# Fitting a minibinder to an NmrA family protein

How does a small protein hold a surface that mixes greasy side chains, exposed backbone and scattered charges? Nonpolar patches need covering, while polar groups that give up water need new hydrogen-bond partners. That is the problem posed by this site on an NmrA family NAD(P)-binding protein from Myxococcota.

Target sequence: MLDPAGFVDGRRLLTVIRTDRPIALIAPEDIGKSAAAAIHDPATFNGVTLQLAGDLLTLPQIADILSRLDGKEYVVQSGTVEEAVAAGLHPGVARGLTYMNVAPVLARPELARSYGLSLMSFETWARQRRGLT

Starting binder, 69 residues: RRRRRRRRRRAAVRIELAPGVSFSRTAPASASPRRVARRVTRLARRRLRRVGFRDSHAPPGRLEVRELR

The structures and binding changes described here all come from a computer model, and none is measured.

At the start, the binder's helix lies against the target helix running from Pro28 to His40. The binder's third strand pairs with the target backbone between Gly47 and Leu52, and the loop before it passes target Leu25, Phe122 and Trp125. Each design below mutates the binder, starting from the best design so far.

## Valine in place of Ala29, glycine in place of Ser56

Grafting Val29 and Gly56 onto the starting binder improves its predicted grip on the target. Both sit in loops. Valine keeps alanine's backbone hydrogen bond to target His40, and its larger side chain also meets that residue and target Pro42. Glycine gives up serine's hydrogen bond to target Leu2 and only grazes target Trp125. Added nonpolar contact or a freer loop could explain the gain, but the pair cannot be separated. Both mutations carry forward.

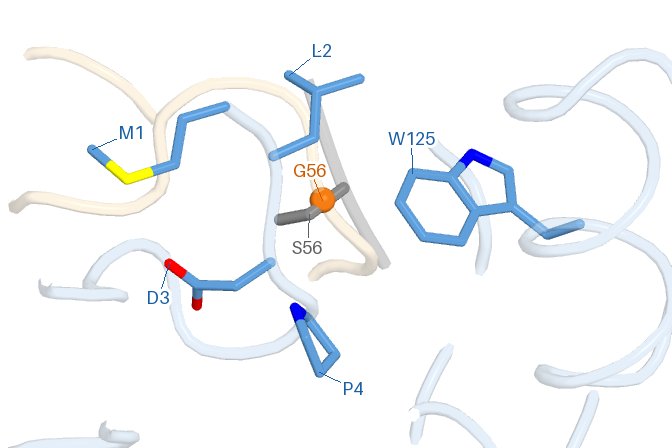
Glycine in place of binder Ser56 near target Leu2, Asp3 and Trp125, with the old side chain gray, the new one orange and target residues blue. The close-ups each come from a single predicted structure, whose polar contacts are dashed; the discussion ignores those that don't recur across predictions.

## Glutamine in place of Pro60, threonine in place of Gly61

With Gln60 and Thr61, predicted binding improves. Proline, at the end of the loop, rests against target Ala24 but has no backbone NH to donate. Glutamine forms a backbone hydrogen bond with that residue and touches target Met100. Threonine, opening the third strand, keeps glycine's backbone pairing with target Leu52 and adds contact with target Ile26 and Ile31. Either could help, and both carry forward.

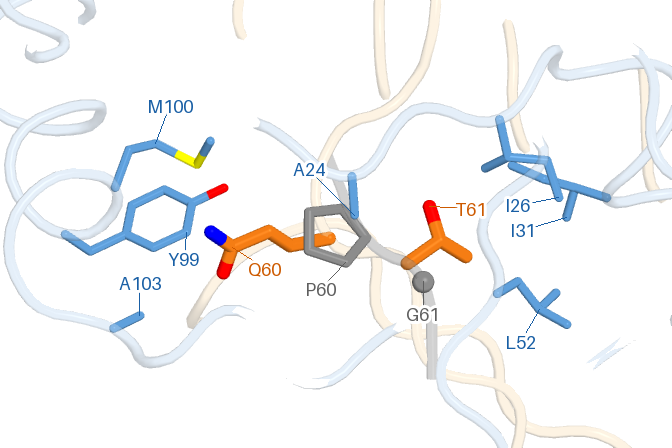
Glutamine and threonine in place of binder Pro60 and Gly61, near target Ala24, Ile26, Ile31, Leu52 and Met100.

## Isoleucine in place of Val40

Applied to the best design so far, Ile40 is predicted to be binding-neutral. This helix position stays against target Gly32 and Ala35 but loses target Ile31. The extra carbon apparently finds nothing useful to fill, and valine stays.

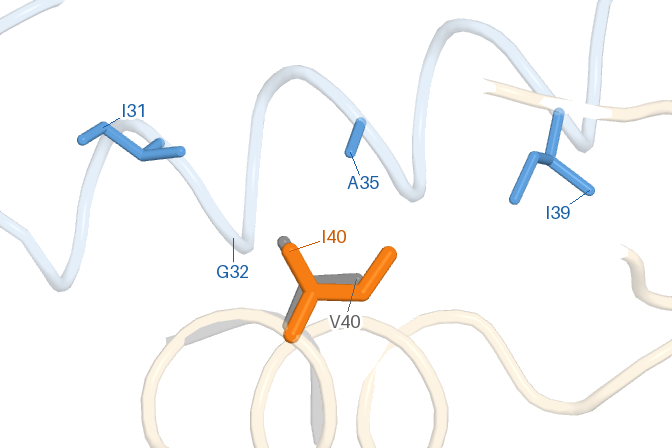
Isoleucine in place of binder Val40, beside target Ile31, Gly32 and Ala35.

## Arginine in place of Leu63

The modelled interaction made by the Arg63 variant loses a great deal of strength. Leucine, in the third strand, lies against target Ser34 and Leu52 while its backbone pairs with target Leu50. Arginine holds no lasting contact, and the binder shifts position. A long, charged side chain probably cannot be accommodated in this largely nonpolar spot. Leucine stays.

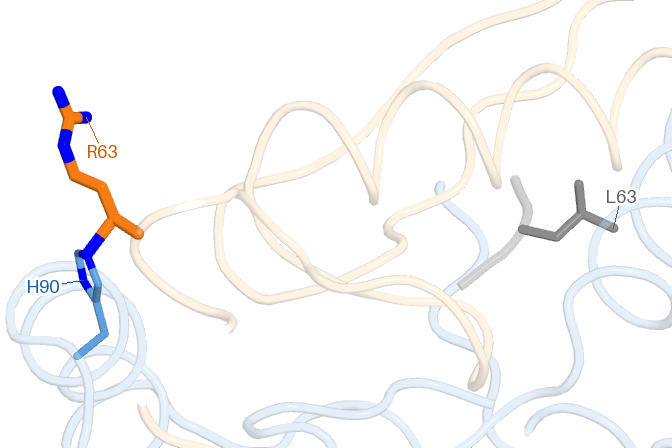
Arginine in place of binder Leu63, with the old binder laid onto the new pose and target His90 drawn.

## Tyrosine in place of Val40, lysine in place of Arg62

After the change to Tyr40 and Lys62, the binder is expected to show about the same affinity as the best design so far. Of valine's partners, tyrosine retains only target Ala35. Lysine preserves the positive charge in the third strand but merely brushes target Thr49 and Gln51, where arginine sat closely. These contacts seem dispensable, or their loss is offset elsewhere. Neither mutation is kept.

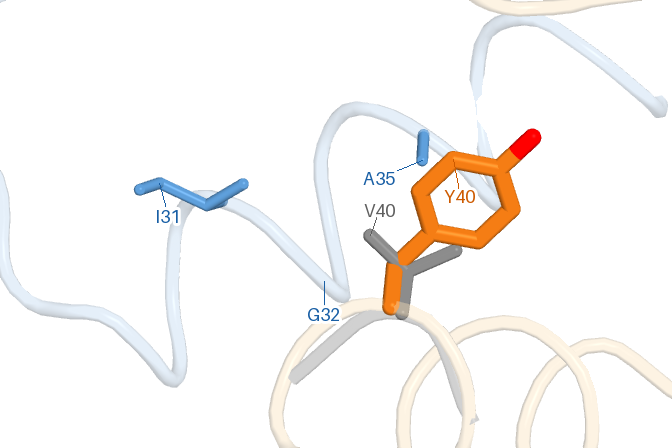
Tyrosine in place of binder Val40, near target Ile31, Gly32 and Ala35.

## Tyrosine in place of Ala18, isoleucine in place of His57

Grafting Tyr18 and Ile57 onto the best design so far leaves its predicted grip essentially unchanged. In the first strand, tyrosine trades alanine's contact with target Tyr99 for hydrogen bonds to the backbone of target Gly96 and Leu97. In the loop, isoleucine meets the same target residues as histidine, including Leu25, Phe122 and Trp125, which suggests that this patch does not require a polar ring. Neither mutation is kept.

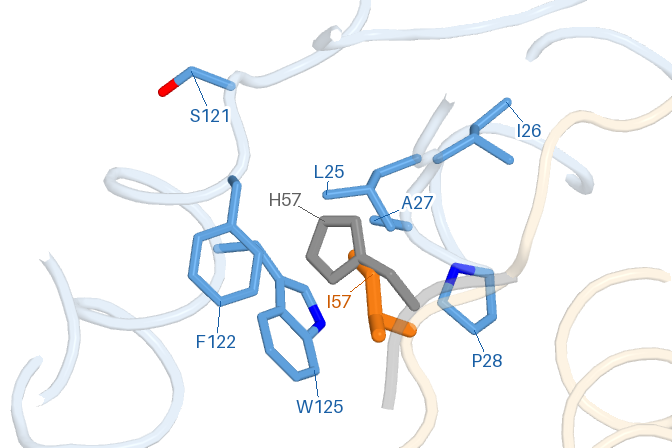
Isoleucine in place of binder His57, among target Leu25, Ile26, Ala27, Phe122 and Trp125.

## Glutamine in place of Leu63

With Gln63, predicted binding suffers badly. The backbone pairing with target Leu50 survives, but leucine's contacts with target Ser34 and Leu52 disappear. Glutamine is uncharged and close to leucine in size, so arginine's charge and length are unlikely to be the whole problem. The position appears to need a hydrophobic side chain, and leucine stays.

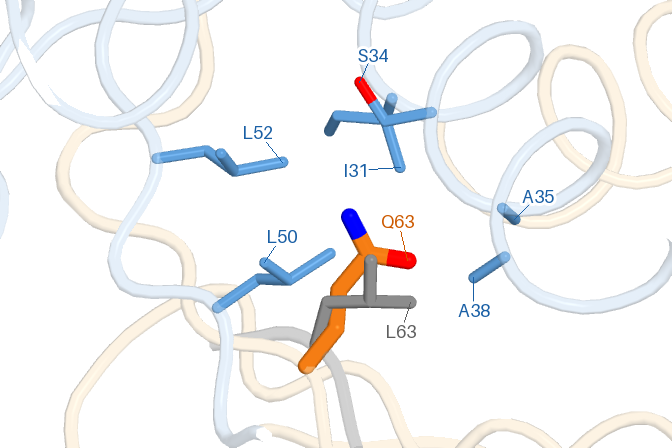
Glutamine in place of binder Leu63, near target Ser34, Leu50 and Leu52.

## Isoleucine in place of Val13, valine in place of Pro59

Applied together, Ile13 and Val59 are binding-neutral in the model. In the first strand, isoleucine keeps target Ile39 but loses target Ala35. In the loop, valine retains proline's contact with target Met100 and adds target Pro4. Elsewhere, contacts with target Tyr99 give way to others with target Val93 and Gly96. This looks like an even exchange of nonpolar surface, and neither mutation is kept.

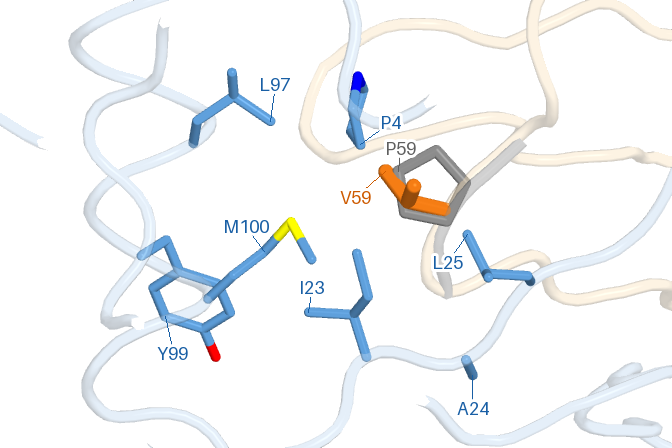
Valine in place of binder Pro59, near target Pro4 and Met100.

## Tyrosine in place of Ala27, alanine in place of Val51

The modelled interaction made by the Tyr27 and Ala51 variant keeps roughly the strength of the best design so far. Tyrosine, in the second strand, touches target Ile39 as alanine did, so its ring gains no new partner. Position 51, in the helix, only skims target Val93 with either side chain. Size seems to matter little at these spots, and neither mutation is kept.

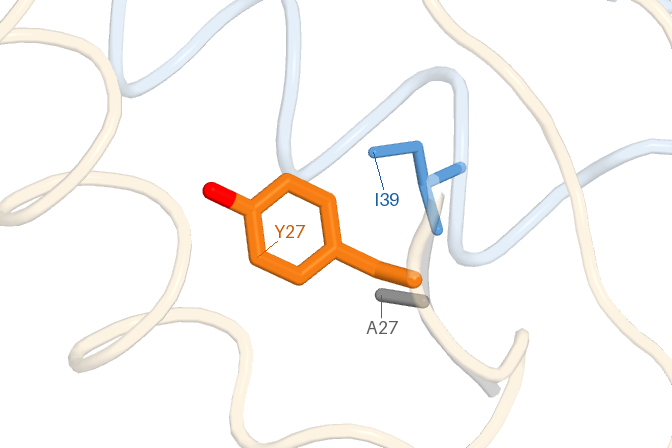
Tyrosine in place of binder Ala27, beside target Ile39.

## Asparagine in place of Leu17, threonine in place of Val65

After the change to Asn17 and Thr65, the binder shows a large predicted loss in affinity, and the model cannot place it reliably. Leu17, in the first strand, hardly reaches the target, though it might support the binder's own fold. Val65, in the third strand, lies against target Ala38 and Phe45 and pairs with the backbone of target Gly47 and Val48. Threonine has valine's shape but would bring a hydroxyl into that nonpolar patch. Either mutation could be responsible, and both are dropped.

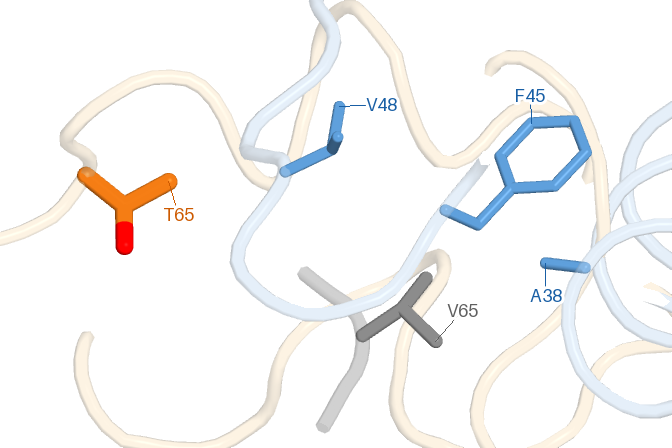
Threonine in place of binder Val65, with the variant laid onto the earlier design's pose beside target Ala38, Phe45 and Val48.

## Proline in place of His57

Grafting Pro57 onto the best design so far tightens its predicted grip. Proline keeps histidine's contacts with target Leu25, Phe122 and Trp125 while losing target Ile26 and Ala27, so added contact does not explain the gain. Isoleucine, also nonpolar, brought no benefit when tested alongside Tyr18. Proline's distinctive contribution may therefore be to stiffen the loop in a shape suited to binding. It carries forward.

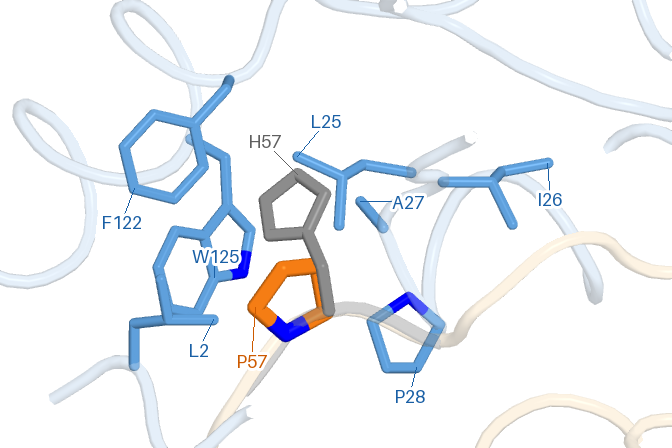
Proline in place of binder His57, near target Leu25, Phe122 and Trp125.

## Threonine in place of Val29, tryptophan in place of Thr41

With Thr29 and Trp41, predicted binding suffers. Thr29 keeps the backbone hydrogen bond to target His40, but its side chain trades that residue for target Ile39 and brings a polar group beside target Pro42. In the helix, tryptophan still touches target Pro28 and Glu29 but loses the hydrogen bond from Thr41 to the backbone of target Pro28. Either cost is plausible, and neither mutation is kept.

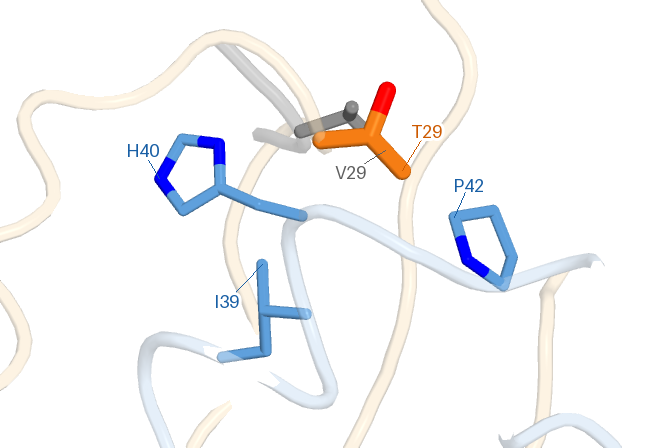
Threonine in place of binder Val29, near target Ile39, His40 and Pro42.

## Threonine in place of Val40, methionine in place of Ala58

Applied to the best design so far, Thr40 and Met58 are predicted to disfavor binding. Threonine loses target Ile31, but so did isoleucine and tyrosine without evident harm, making its hydroxyl near target Gly32 and Ala35 a likelier liability. In the loop, methionine keeps alanine's backbone bond to target Ile26 and reaches target Ile31. The salt bridge that binder Arg54 now makes with target Asp3 also disappears. The cause is unresolved, and both mutations are dropped.

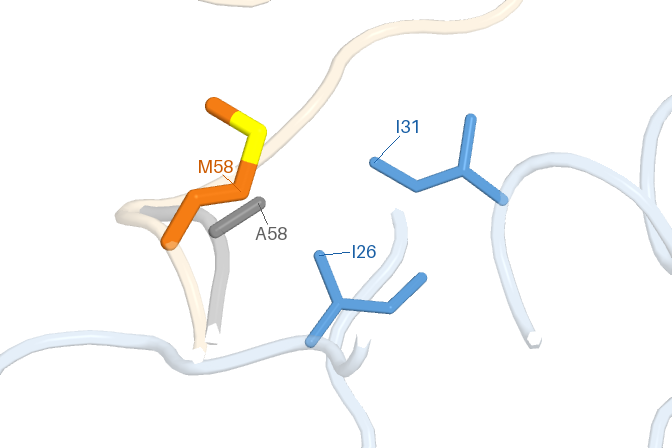
Methionine in place of binder Ala58, beside target Ile26 and Ile31.

## Phenylalanine in place of Arg45

The modelled interaction made by the Phe45 variant loses strength. Both side chains reach from the binder's helix to target Pro28, and phenylalanine even removes a positive charge close to target Arg129. However, target Glu29 is also nearby and formed a salt bridge with this arginine in the starting design. Losing that attraction may matter, as may the accompanying loss of binder Arg54's bridge to target Asp3. Arginine stays.

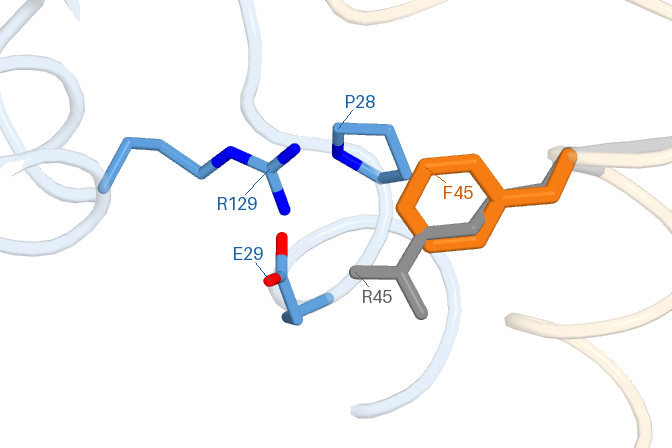
Phenylalanine in place of binder Arg45, near target Pro28, Glu29 and Arg129.

## Phenylalanine in place of Thr61, threonine in place of Arg66

After the change to Phe61 and Thr66, the binder shows a predicted loss in affinity. Both lie in the third strand, where position 66 has little target contact either way. Phenylalanine keeps target Ile31 and spreads onto target Ile26, Ser34 and Leu52. Meanwhile binder Leu63 loses target Leu52, and backbone bonds to target Ala24 and Val48 vanish. The ring may crowd its neighbors out of place, though Thr66 could contribute. Neither is kept.

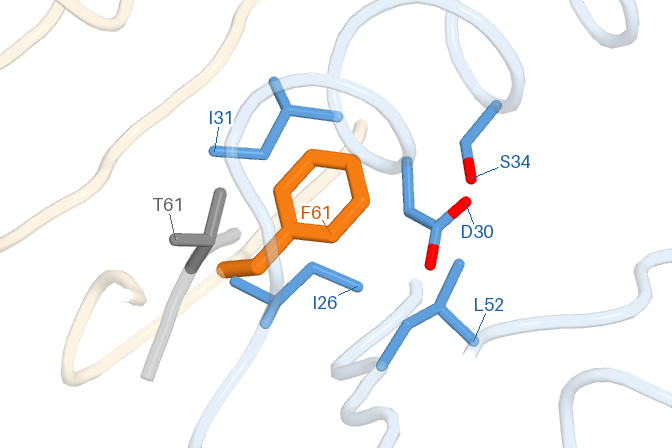
Phenylalanine in place of binder Thr61, among target Ile26, Ile31, Ser34 and Leu52.

## Glutamine in place of Arg54, glutamine in place of Leu63

Grafting Gln54 and Gln63 onto the best design so far greatly loosens its predicted grip. The loop loses its salt bridge to target Asp3. Gln63 pairs with target Leu50 and this time touches target Leu52, but misses target Ser34, and a polar amide is probably a poor substitute for leucine even when it makes contact. Since Gln63 alone was already very costly, this says little about Arg54. Both mutations are dropped.

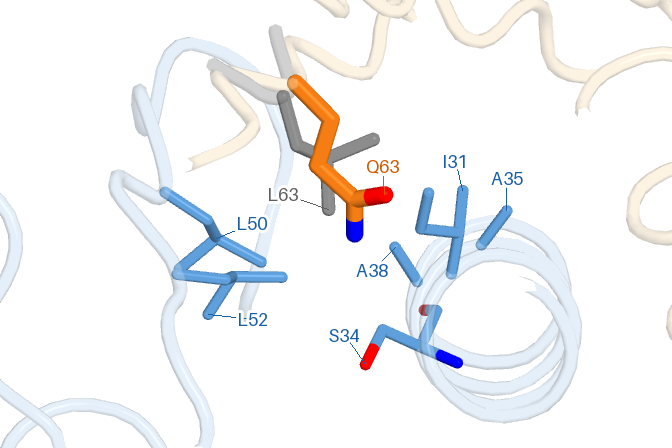
Glutamine in place of binder Leu63, beside target Ser34, Leu50 and Leu52.

## Tryptophan in place of Val29, leucine in place of Phe53

With Trp29 and Leu53, predicted binding declines. Tryptophan reaches target Ile39, Pro42 and Asn46 but forfeits the backbone hydrogen bond to target His40, while binder Ala11 and Ala27 lose target Ile39. Its bulk may push this region away. Leucine, in the loop after the helix, only grazes target Leu97, which phenylalanine covered. Either could account for the decline, and neither is kept.

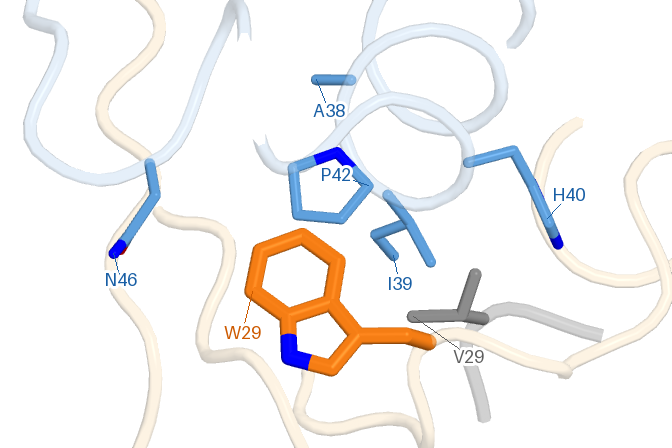
Tryptophan in place of binder Val29, near target Ile39, His40, Pro42 and Asn46.

## The best design and what the target wants

The best design overall carries Val29, Gly56, Pro57, Gln60 and Thr61, and is predicted to bind far better than the start. In its confidently modelled interface, Gln60 also hydrogen-bonds to the backbone of target Pro104, Leu106 and Ala107.

Final sequence: RRRRRRRRRRAAVRIELAPGVSFSRTAPVSASPRRVARRVTRLARRRLRRVGFRDGPAPQTRLEVRELR

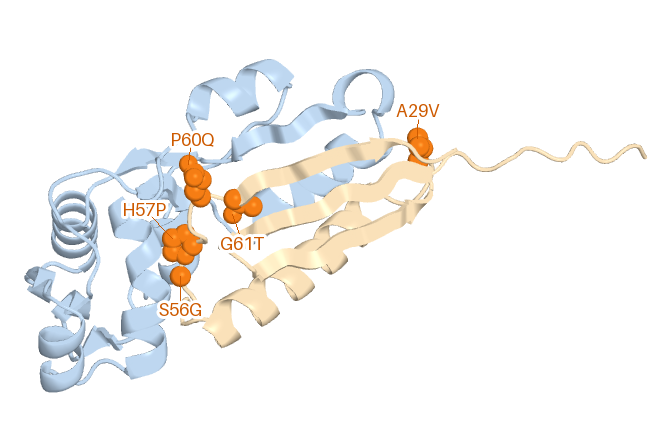
The whole final complex, with the target pale blue, the binder pale orange and the side chains that differ from the start as orange spheres.

The predictions favor a binder strand paired with the target backbone from Gly47 to Leu52, with hydrophobic side chains covering the adjacent surface. Binder Leu63, against target Ser34 and Leu52, is the clearest requirement. Binder Val65, against target Ala38 and Phe45, probably plays a similar role, although it is never changed alone.

In the preceding loop, they favor proline at binder position 57 against target Leu25, Phe122 and Trp125, and arginine is preferred to phenylalanine at helix position 45. Evidence from paired mutations supports a compact nonpolar residue at binder position 29 with glycine at 56, and glutamine at 60 with threonine at 61. Binder Thr41 is worth retaining for its hydrogen bond, while position 40 tolerates larger hydrophobic side chains.

Above all, the predictions argue against polar or charged residues at binder position 63. More tentatively, they discourage polar replacements at 17 and 65, and large rings at 29, 41 or 61, where added bulk comes with lost hydrogen bonds.